Biochemist: A leucine on a loop of the target has nanobody side chains gathered all around it. What are the two proteins?

The target, a ParB N-terminal domain-containing protein from Actinomycetes: MSQREFFQFLAYRWDVTKAQQIAATLPVHRFDPQPWFGWLNAVALNEEHISTVDLDRPIIAVRLREAEGNAMIIDGWHRIARAQREGVTALPIVVLSEDQEYQVRIFGGDKPGKHGS

The starting nanobody: QVQLQESGGGLVQAGGSLRLSCAASGRTSNIILMGWFRQAPGKEREFVAAVTLRRDKTYNADSVKGRFTISRDNAKNTVSLQMNSLKPEDTAVYYCAALAARGDGILLEFYWGQGTQVTVSS

Predicted structure:
Amino acid sequence: MSQREFFQFLAYRWDVTKAQQIAATLPVHRFDPQPWFGWLNAVALNEEHISTVDLDRPIIAVRLREAEGNAMIIDGWHRIARAQREGVTALPIVVLSEDQEYQVRIFGGDKPGKHGS
Amino acid sequence: QVQLQESGGGLVQAGGSLRLSCAASGRTSNIILMGWFRQAPGKEREFVAAVTLRRDKTYNADSVKGRFTISRDNAKNTVSLQMNSLKPEDTAVYYCAALAARGDGILLEFYWGQGTQVTVSS
């Protein structure tokens, strides 16, 4: 039985499991995680997981149309935290386009929640 | 490049009201969204409310829906959080936050305020 993973931030919520499926079809790049270290106070982390995550598994970022295509990380925050602790300066990343992001967005911005109320 | 300054925290009786303000300075034209998080002792920081700076669309956490209202003033680059019907469980440090687009079009930037204490007594 597969487990669905979600990421929620600032009233946005994304289907991480679906994002991972899309990301498997996309090129992997490398990036310096340092600019994201300031975000670590804004995301929920399980301290016990930070030392055990696989740094070779690509981070997933998505481009937001509301932010003129600027990227937000939705999967891999524990890997970012580990990189900060260990001084790692390059991590693998996959970036979903604005259209792909919208497909995996559950709600937020101009996309209402599935429960509608 | 963006500085956030909070004000308005304090001590209030249950059922009372407070209004928090957060003023943004610096490169404020790149801000796409501003909001509030809160952190109670021994708990993780949690989302409270946010507003988009285009179209003024607002979002509230379920725990505060109907009680808290976020609003903004473009001329002052200020967001405010009106907190009504306060409960002891609303006691926390409240942090202003902003998401900004970088000039390079690659990464979002995230900024925190220093936090302001809100204490709701029974």
């Amino acid at each position: 039985m597969s487990q669905r993973e979600f990421f929620q931030f600032l009233a946005y919520r994304w289907d991480v499991t679906k994002a991972q499926q899309i990301a498997a079809t996309l090129p992997v790049h490398r990036f310096d995680p340092q600019p994201w270290f300031g975000w670590l106070n804004a995301v929920a982390l399980n301290e016990e997981h930070i030392s055990t995550v696989d740094l070779d598994r690509p981070i997933i970022a998505v481009r937001l149309r509301e932010a003129e295509g600027n990227a937000m990380i939705i999967d891999g925050w524990h890997r970012i935290a580990r990189a900060q602790r260990e001084g790692v300066t390059a991590l693998p990343i996959v970036v979903l386009s604005e259209d792909q992001e919208y497909q995996v967005r559950i709600f937020g911005g101009d996309k209402p929640g599935k429960h509608g109320s | 490049q963006v500085q956030l300054q909070e004000s308005g925290g304090g001590l209030v009786q249950a059922g009372g009201s407070l209004r928090l303000s957060c003023a943004a300075s610096g490169r404020t034209s790149n801000i796409i969204l501003m909001g509030w998080f809160r952190q109670a002792p021994g708990k993780e920081r949690e989302f409270v409310a946010a507003v988009t700076l285009r179209r003024d669309k607002t979002y509230n956490a379920d725990s505060v829906k109907g009680r808290f209202t976020i609003s903004r003033d473009n001329a002052k680059n200020t967001v405010s959080l009106q907190m009504n019907s306060l409960k002891p469980e609303d006691t926390a440090v409240y942090y202003c936050a902003a998401l900004a687009a970088r000039g390079d079009g690659i990464l979002l930037e995230f900024y925190w305020g220093q936090g302001t204490q809100v204490t709701v007594s029974s």

Structural biologist: That is target L10, surrounded by binder L33, F37, F47 and A50. The binder's CDR3 loop lies across target W36, W39 and the strand carrying N70 and A71. Numbering is sequential along each chain and follows no antibody scheme. All the structures and binding effects are computed, and only experiments could confirm them.

Biochemist: The first trial is L33I, in the binder's CDR1. What is the consequence for binding?

Structural biologist: Binding is predicted to be unaltered. Leucine touches target L10, and isoleucine reaches A11 and Y12 too. However, binder L108 loses its backbone hydrogen bond with target A71, and binder L99 leaves target F9, so gains and losses may cancel. The starting sequence remains the working design.

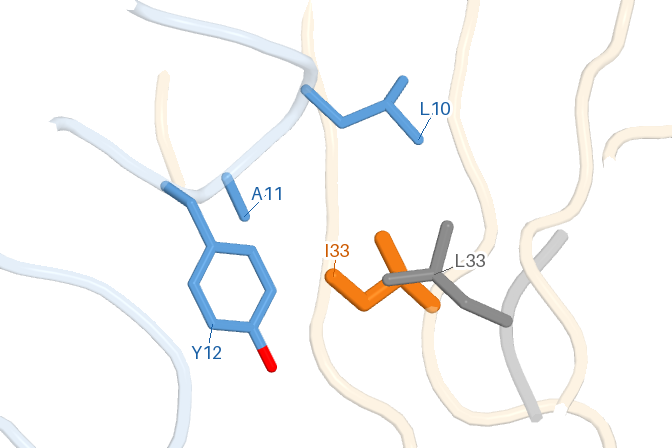
L33I beside target L10, A11 and Y12, with the old side chain gray, the new one orange and target residues blue. Throughout, dashed lines are the polar contacts of just the one model drawn; the description keeps to bonds found in a majority of the models.

Biochemist: Would L108D, in CDR3, be a gain or a loss?

Structural biologist: A predicted loss. Leucine nestles among target W39, L64, N70, A71 and M72, while the aspartate variant has no reliable placement on the target. Burying a charge in such a greasy patch is probably costly, and leucine stays.

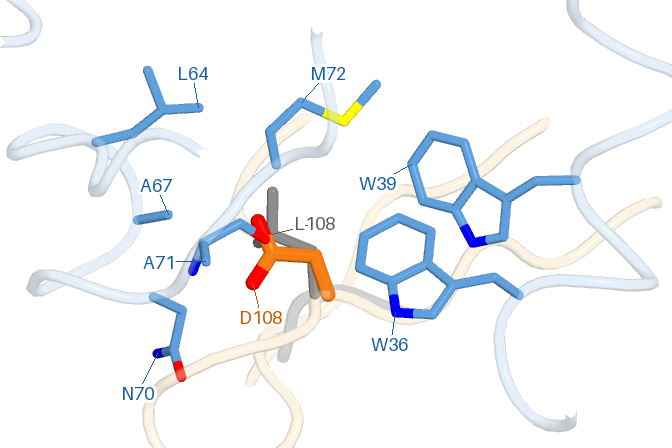
L108D with target W39, L64, N70, A71 and M72.

Biochemist: Say whether L108F raises binding.

Structural biologist: It doesn't; it lowers predicted binding, and is dropped. Again the arrangement of the complex is uncertain. Phenylalanine is hydrophobic too, so I infer that shape matters here, with a flat ring fitting less well than a branched chain.

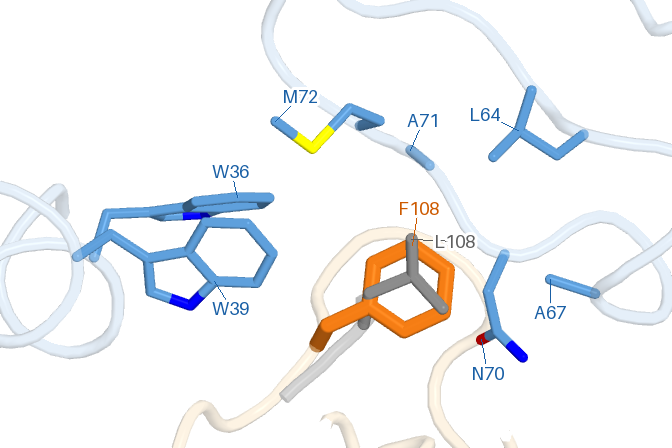
L108F with target W39, L64, A71 and M72.

Biochemist: Does I32T, in CDR1, bind more tightly or more loosely than the working design?

Structural biologist: More loosely, by prediction. Isoleucine rests against target A67, and with threonine no dependable binding geometry emerges. A smaller, more polar side chain may cover that spot poorly or alter the loop. We keep isoleucine.

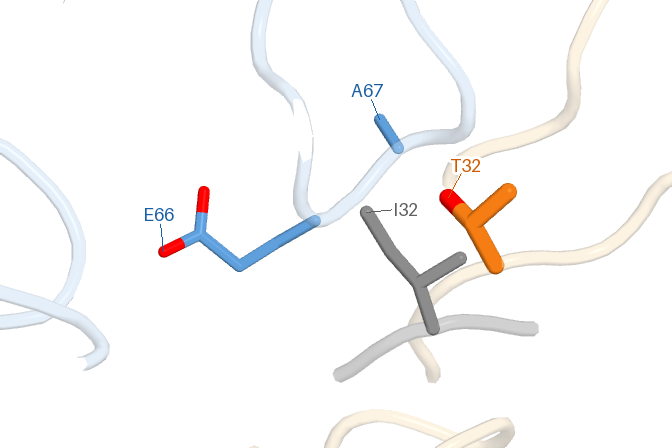
I32T near target E66 and A67.

Biochemist: Summarise the effect of L108F together with F110W.

Structural biologist: Reduced binding is predicted, and the complex is poorly defined. Binder F110 normally meets target F9, W39 and A42, beside the patch that binder L108 fills. Enlarging both could crowd them, but L108F is unfavorable alone, so tryptophan's share is unknown. Neither is kept.

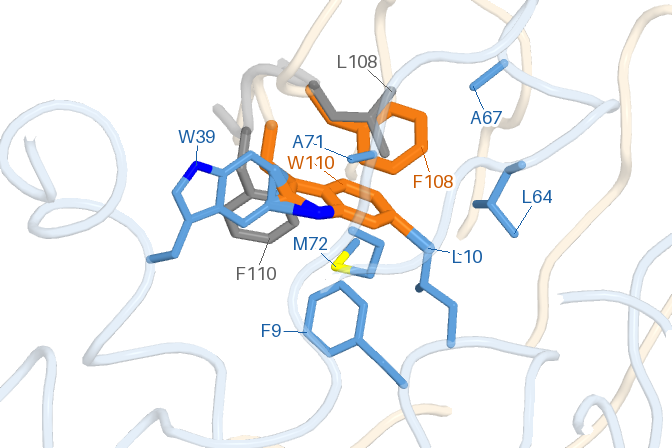
L108F and F110W with target F9, W39, L64 and M72.

Biochemist: Is L33V a gain or a loss?

Structural biologist: A large predicted gain, and it enters the working design. Valine keeps leucine's contact with target L10 and adds A11. Isoleucine also reaches A11, without benefit, so that contact cannot be the whole explanation. Perhaps the shorter side chain lets this target loop settle in without disturbing CDR3.

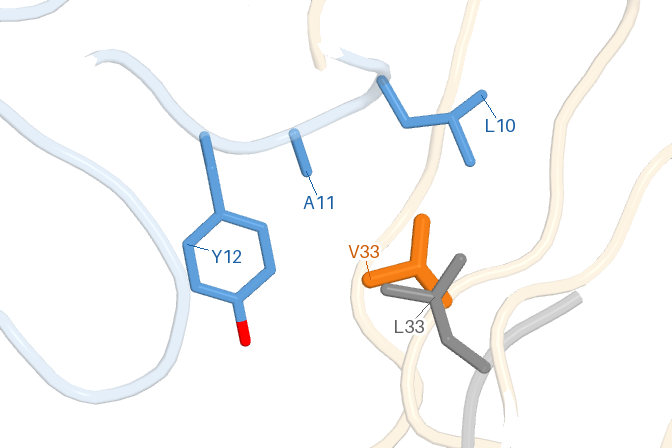
L33V against target L10, A11 and Y12.

Biochemist: Does R54G, in CDR2, raise binding?

Structural biologist: It doesn't; predicted binding falls, so arginine stays. Arginine only grazes target E66 and D110, whereas glycine makes no lasting contact, and binder V33 loses target A11. A positive charge near those acidic residues may help even from a distance, and glycine may also loosen the loop.

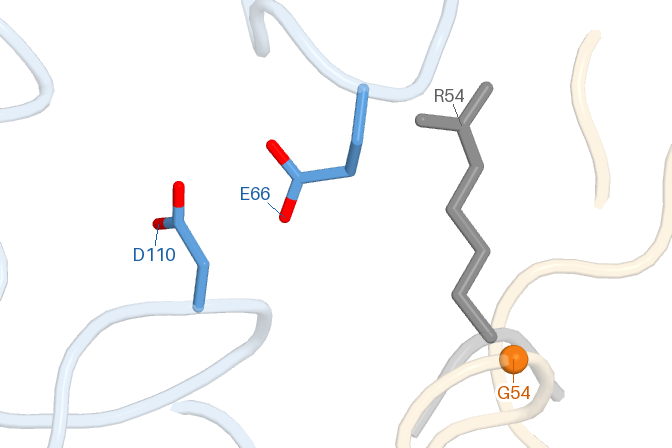
R54G near target E66 and D110.

Biochemist: With I32F in CDR1 and A101V in CDR3, is binding tighter or looser?

Structural biologist: Neither; the variant is expected to bind about as well. Phenylalanine presses against target Y12, L64 and A67, which isoleucine merely brushes in the working design, and valine extends alanine's contact with target A67 to E68. Binder R55 gains a salt bridge to target D110, but binder L108 loses target L64. The extra contact brings no net benefit, and both mutations are left behind.

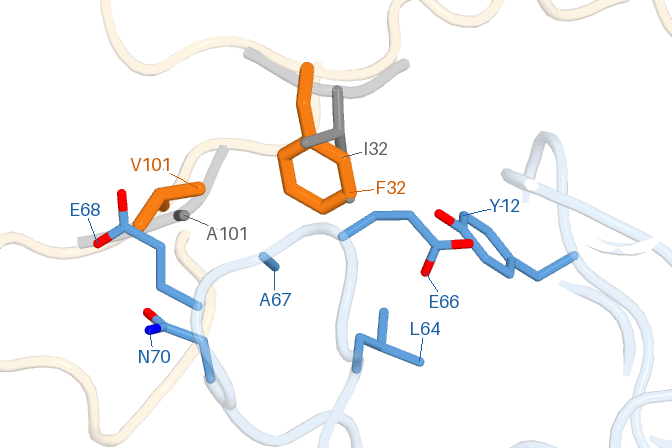
I32F and A101V with target Y12, L64, A67 and E68.

Biochemist: What is the consequence of K57R, in CDR2, combined with L108F?

Structural biologist: Reduced binding, the prediction says. Lysine has no persistent partner, while arginine hydrogen-bonds to the backbone of target G109 and lies against D110 and P112. Phenylalanine keeps leucine's neighbors and adds target A67, but loses the backbone hydrogen bond with A71, and binder F37 leaves target F9. Given its earlier result I suspect L108F, though arginine's own effect is unknown. We take neither.

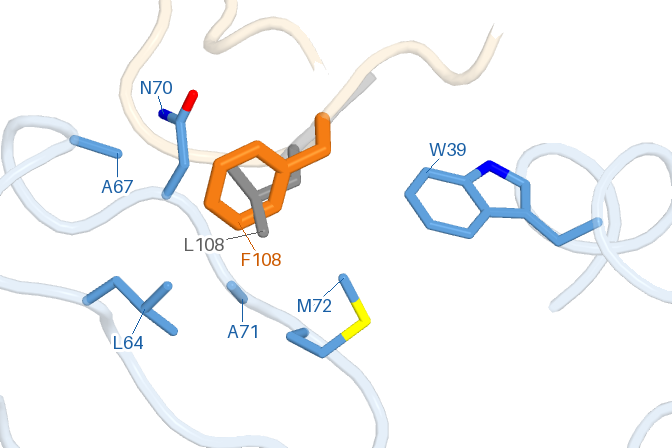
L108F among target W39, L64, A67, N70, A71 and M72.

Biochemist: Would G103S with L107Q, both in CDR3, be a gain or a loss?

Structural biologist: A predicted gain, and both join the working design. Leucine lies on target P35 and W36. Glutamine stays against W36 and hydrogen-bonds to it, while its backbone bonds to target N70. Serine gives up glycine's faint touch on target E68, and binder L108 loses some packing on target L64 and A71. Glutamine's ability to both pack and bond is an appealing explanation, but serine could be shaping the loop, and this trial cannot separate them.

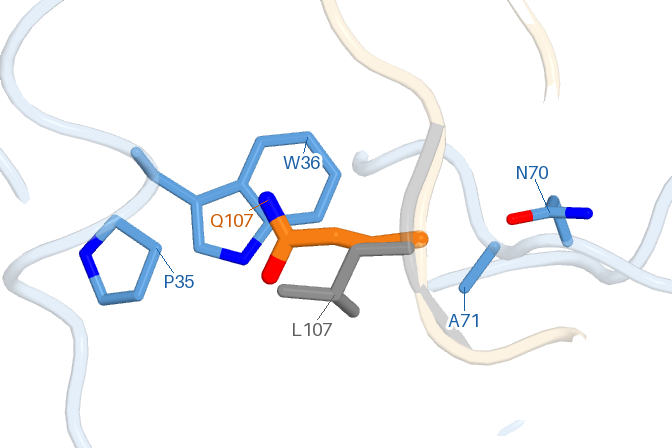
L107Q with target P35, W36, N70 and A71.

Biochemist: Say whether L99Y with F110V raises binding.

Structural biologist: It doesn't; it lowers predicted binding sharply, and both are discarded. The original CDR3 residues share target F9, L10 and W39, with phenylalanine also reaching A42. The variant finds no convincing position on the target. Tyrosine might crowd this hydrophobic cluster, valine might leave a gap, or both.

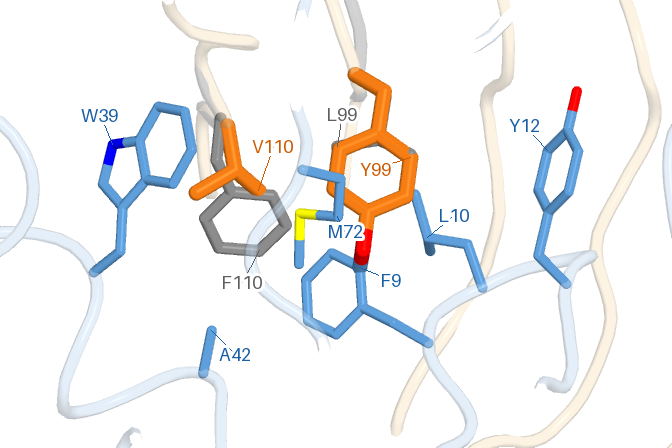
L99Y and F110V with target F9, L10, W39 and A42.

Biochemist: Does the variant with I32G and A97L bind more tightly or more loosely?

Structural biologist: Far more loosely, by prediction, with no trustworthy model of the complex. Binder I32 skims target Y12, E66 and A67, and binder A97, at the base of CDR3, skims target L10. Glycine could make CDR1 floppy, and leucine could take up room that target L10 needs. Either might be responsible, and neither goes forward.

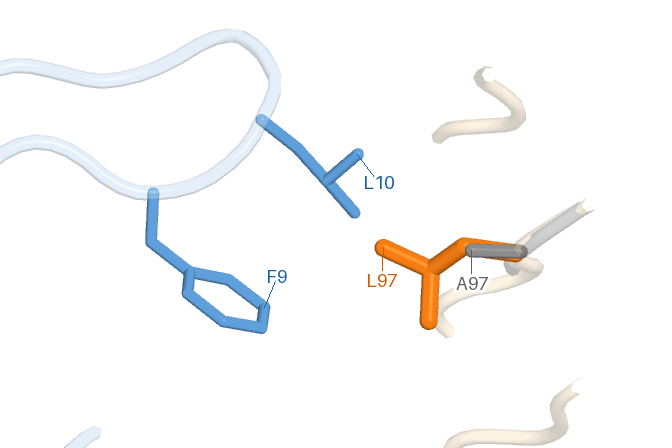
A97L near target F9 and L10, with the variant laid onto the earlier design's pose.

Biochemist: Summarise the effect of R102K, in CDR3.

Structural biologist: Unaltered binding is predicted. Both residues hydrogen-bond to target N70 through their backbone, which presumably makes the swap easy. Binder Y59 loses its contact with target G108 at no evident cost. The working design keeps arginine.

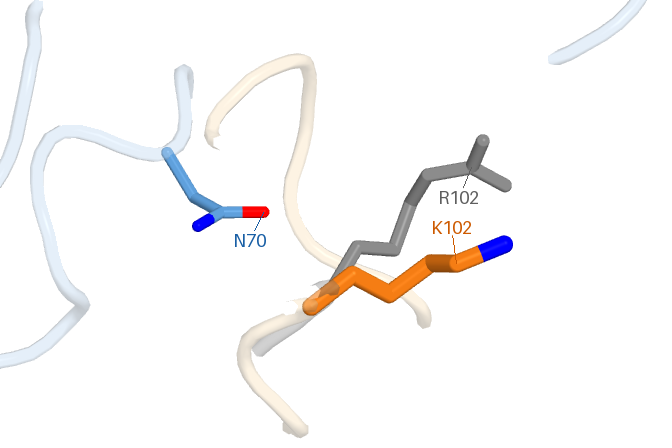
R102K beside target N70.

Biochemist: Is I106G, further along CDR3, a gain or a loss?

Structural biologist: Neither one, in the prediction. Glycine preserves isoleucine's backbone-to-backbone hydrogen bond with target A71, suggesting that the side chain contributes little. Binder Q107 gains contact with target P35 and loses its backbone bond to N70. Isoleucine stays.

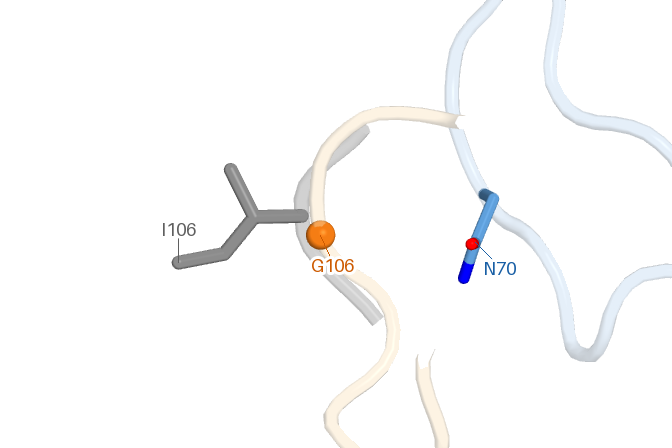
I106G beside target N70.

Biochemist: Does T52D, in CDR2, raise binding?

Structural biologist: It does, by prediction, and it joins the working design. Threonine lightly touches target A11 and G109, and aspartate only G109, so direct contact doesn't explain it. Elsewhere, binder R54 gains a hydrogen bond to the backbone of target E66, binder R55 settles against target G109, and the backbone of binder G105 bonds to target R63, although binder Y59 leaves target G108. Aspartate may help by orienting the neighboring arginines.

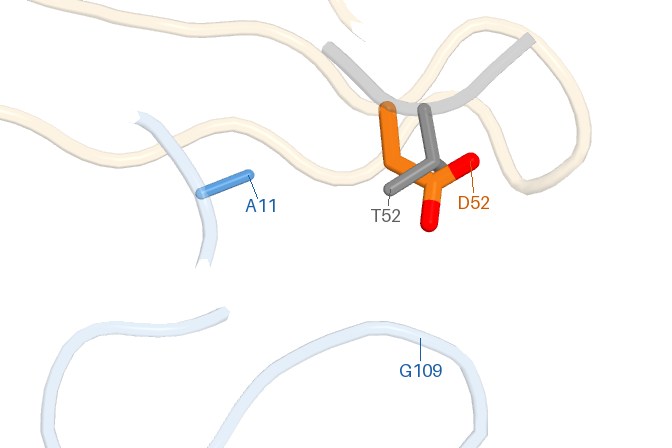
T52D near target A11 and G109.

Biochemist: Does R102I bind more tightly or more loosely than the working design?

Structural biologist: Neither; predicted binding is about the same, so it is not adopted. Isoleucine keeps the backbone bond to target N70, and even the charge appears dispensable. Binder F110 gains contact with target L10, while the backbones of binder G105, I106 and Q107 lose bonds to target R63 or N70.

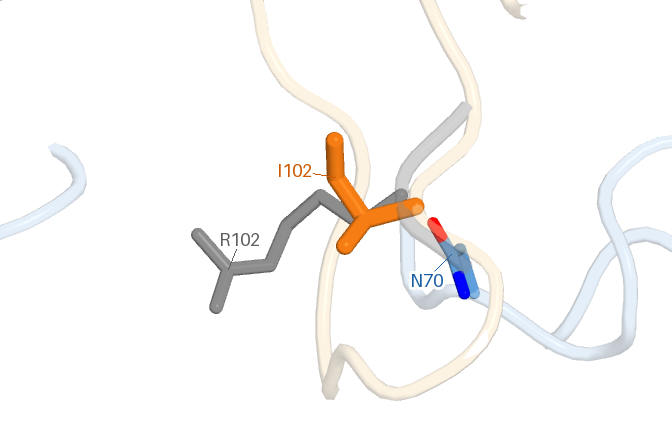
R102I beside target N70.

Biochemist: What is the consequence of L99N?

Structural biologist: Predicted binding is unaltered. Leucine touches target F9, L10 and W39, and asparagine only F9. Binder A97 now meets target L10, binder S103 meets target E68, and the CDR3 backbone bonds around target R63 and N70 rearrange. These shifts may compensate, so a hydrophobic side chain seems optional here. Leucine is retained.

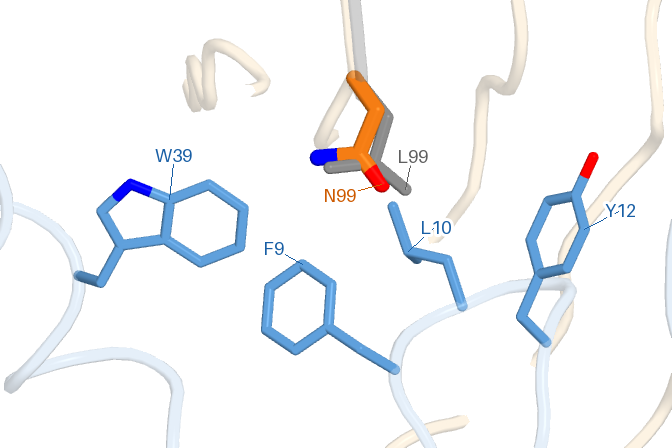
L99N with target F9, L10, Y12 and W39.

Biochemist: Would I106T be a gain or a loss?

Structural biologist: Neither, according to the prediction, and isoleucine remains. Threonine keeps the backbone pairing with target A71 but loses the backbone bond to N70, while binder L99 gains contact with target Y12. As with glycine, the main chain seems to do the work.

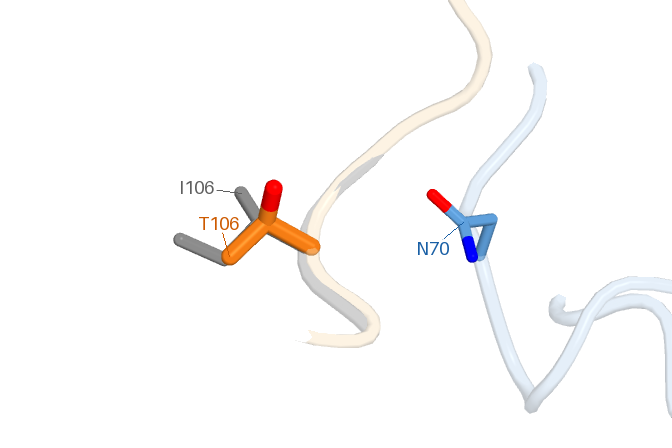
I106T beside target N70.

Biochemist: Which design comes out best overall?

Structural biologist: The one carrying L33V, T52D, G103S and L107Q. It is predicted to bind far better than the start, with a confidently modelled interface.

Its sequence: QVQLQESGGGLVQAGGSLRLSCAASGRTSNIIVMGWFRQAPGKEREFVAAVDLRRDKTYNADSVKGRFTISRDNAKNTVSLQMNSLKPEDTAVYYCAALAARSDGIQLEFYWGQGTQVTVSS

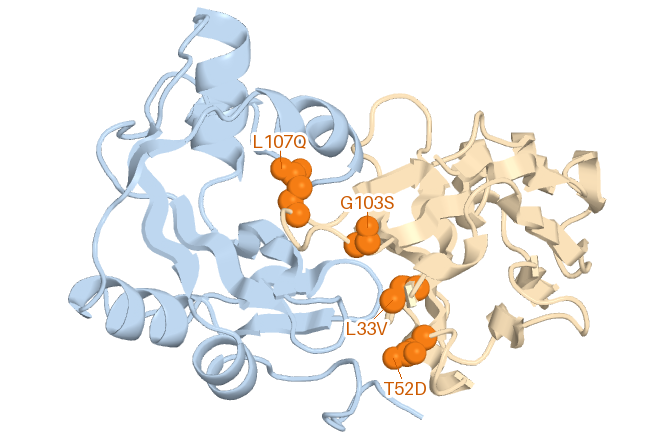
The whole final complex, with the target pale blue, the binder pale orange and side chains that differ from the start as orange spheres.

Biochemist: So what does this target want from a binder?

Structural biologist: The predictions favor a close hydrophobic fit around target F9, L10 and A11, with a compact valine at binder position 33, supported by binder F37, F47, A50 and Y59. Around target W39 they favor leucine at binder position 108, with binder F110 alongside, though that phenylalanine is never changed alone.

They also favor a CDR3 backbone that hydrogen-bonds to target N70 and A71, while the side chains at binder positions 102 and 106 can vary, as can 99 to asparagine. Polar residues suit the edges: binder Q107 against target W36, as tested together with S103, and binder D52 with R54 near target E66 and G109.

The changes to avoid, on these predictions, are aspartate or phenylalanine at binder position 108, threonine at 32, glycine at 54, and the pairs L99Y with F110V and I32G with A97L. Added bulk and extra contacts do not by themselves improve predicted binding.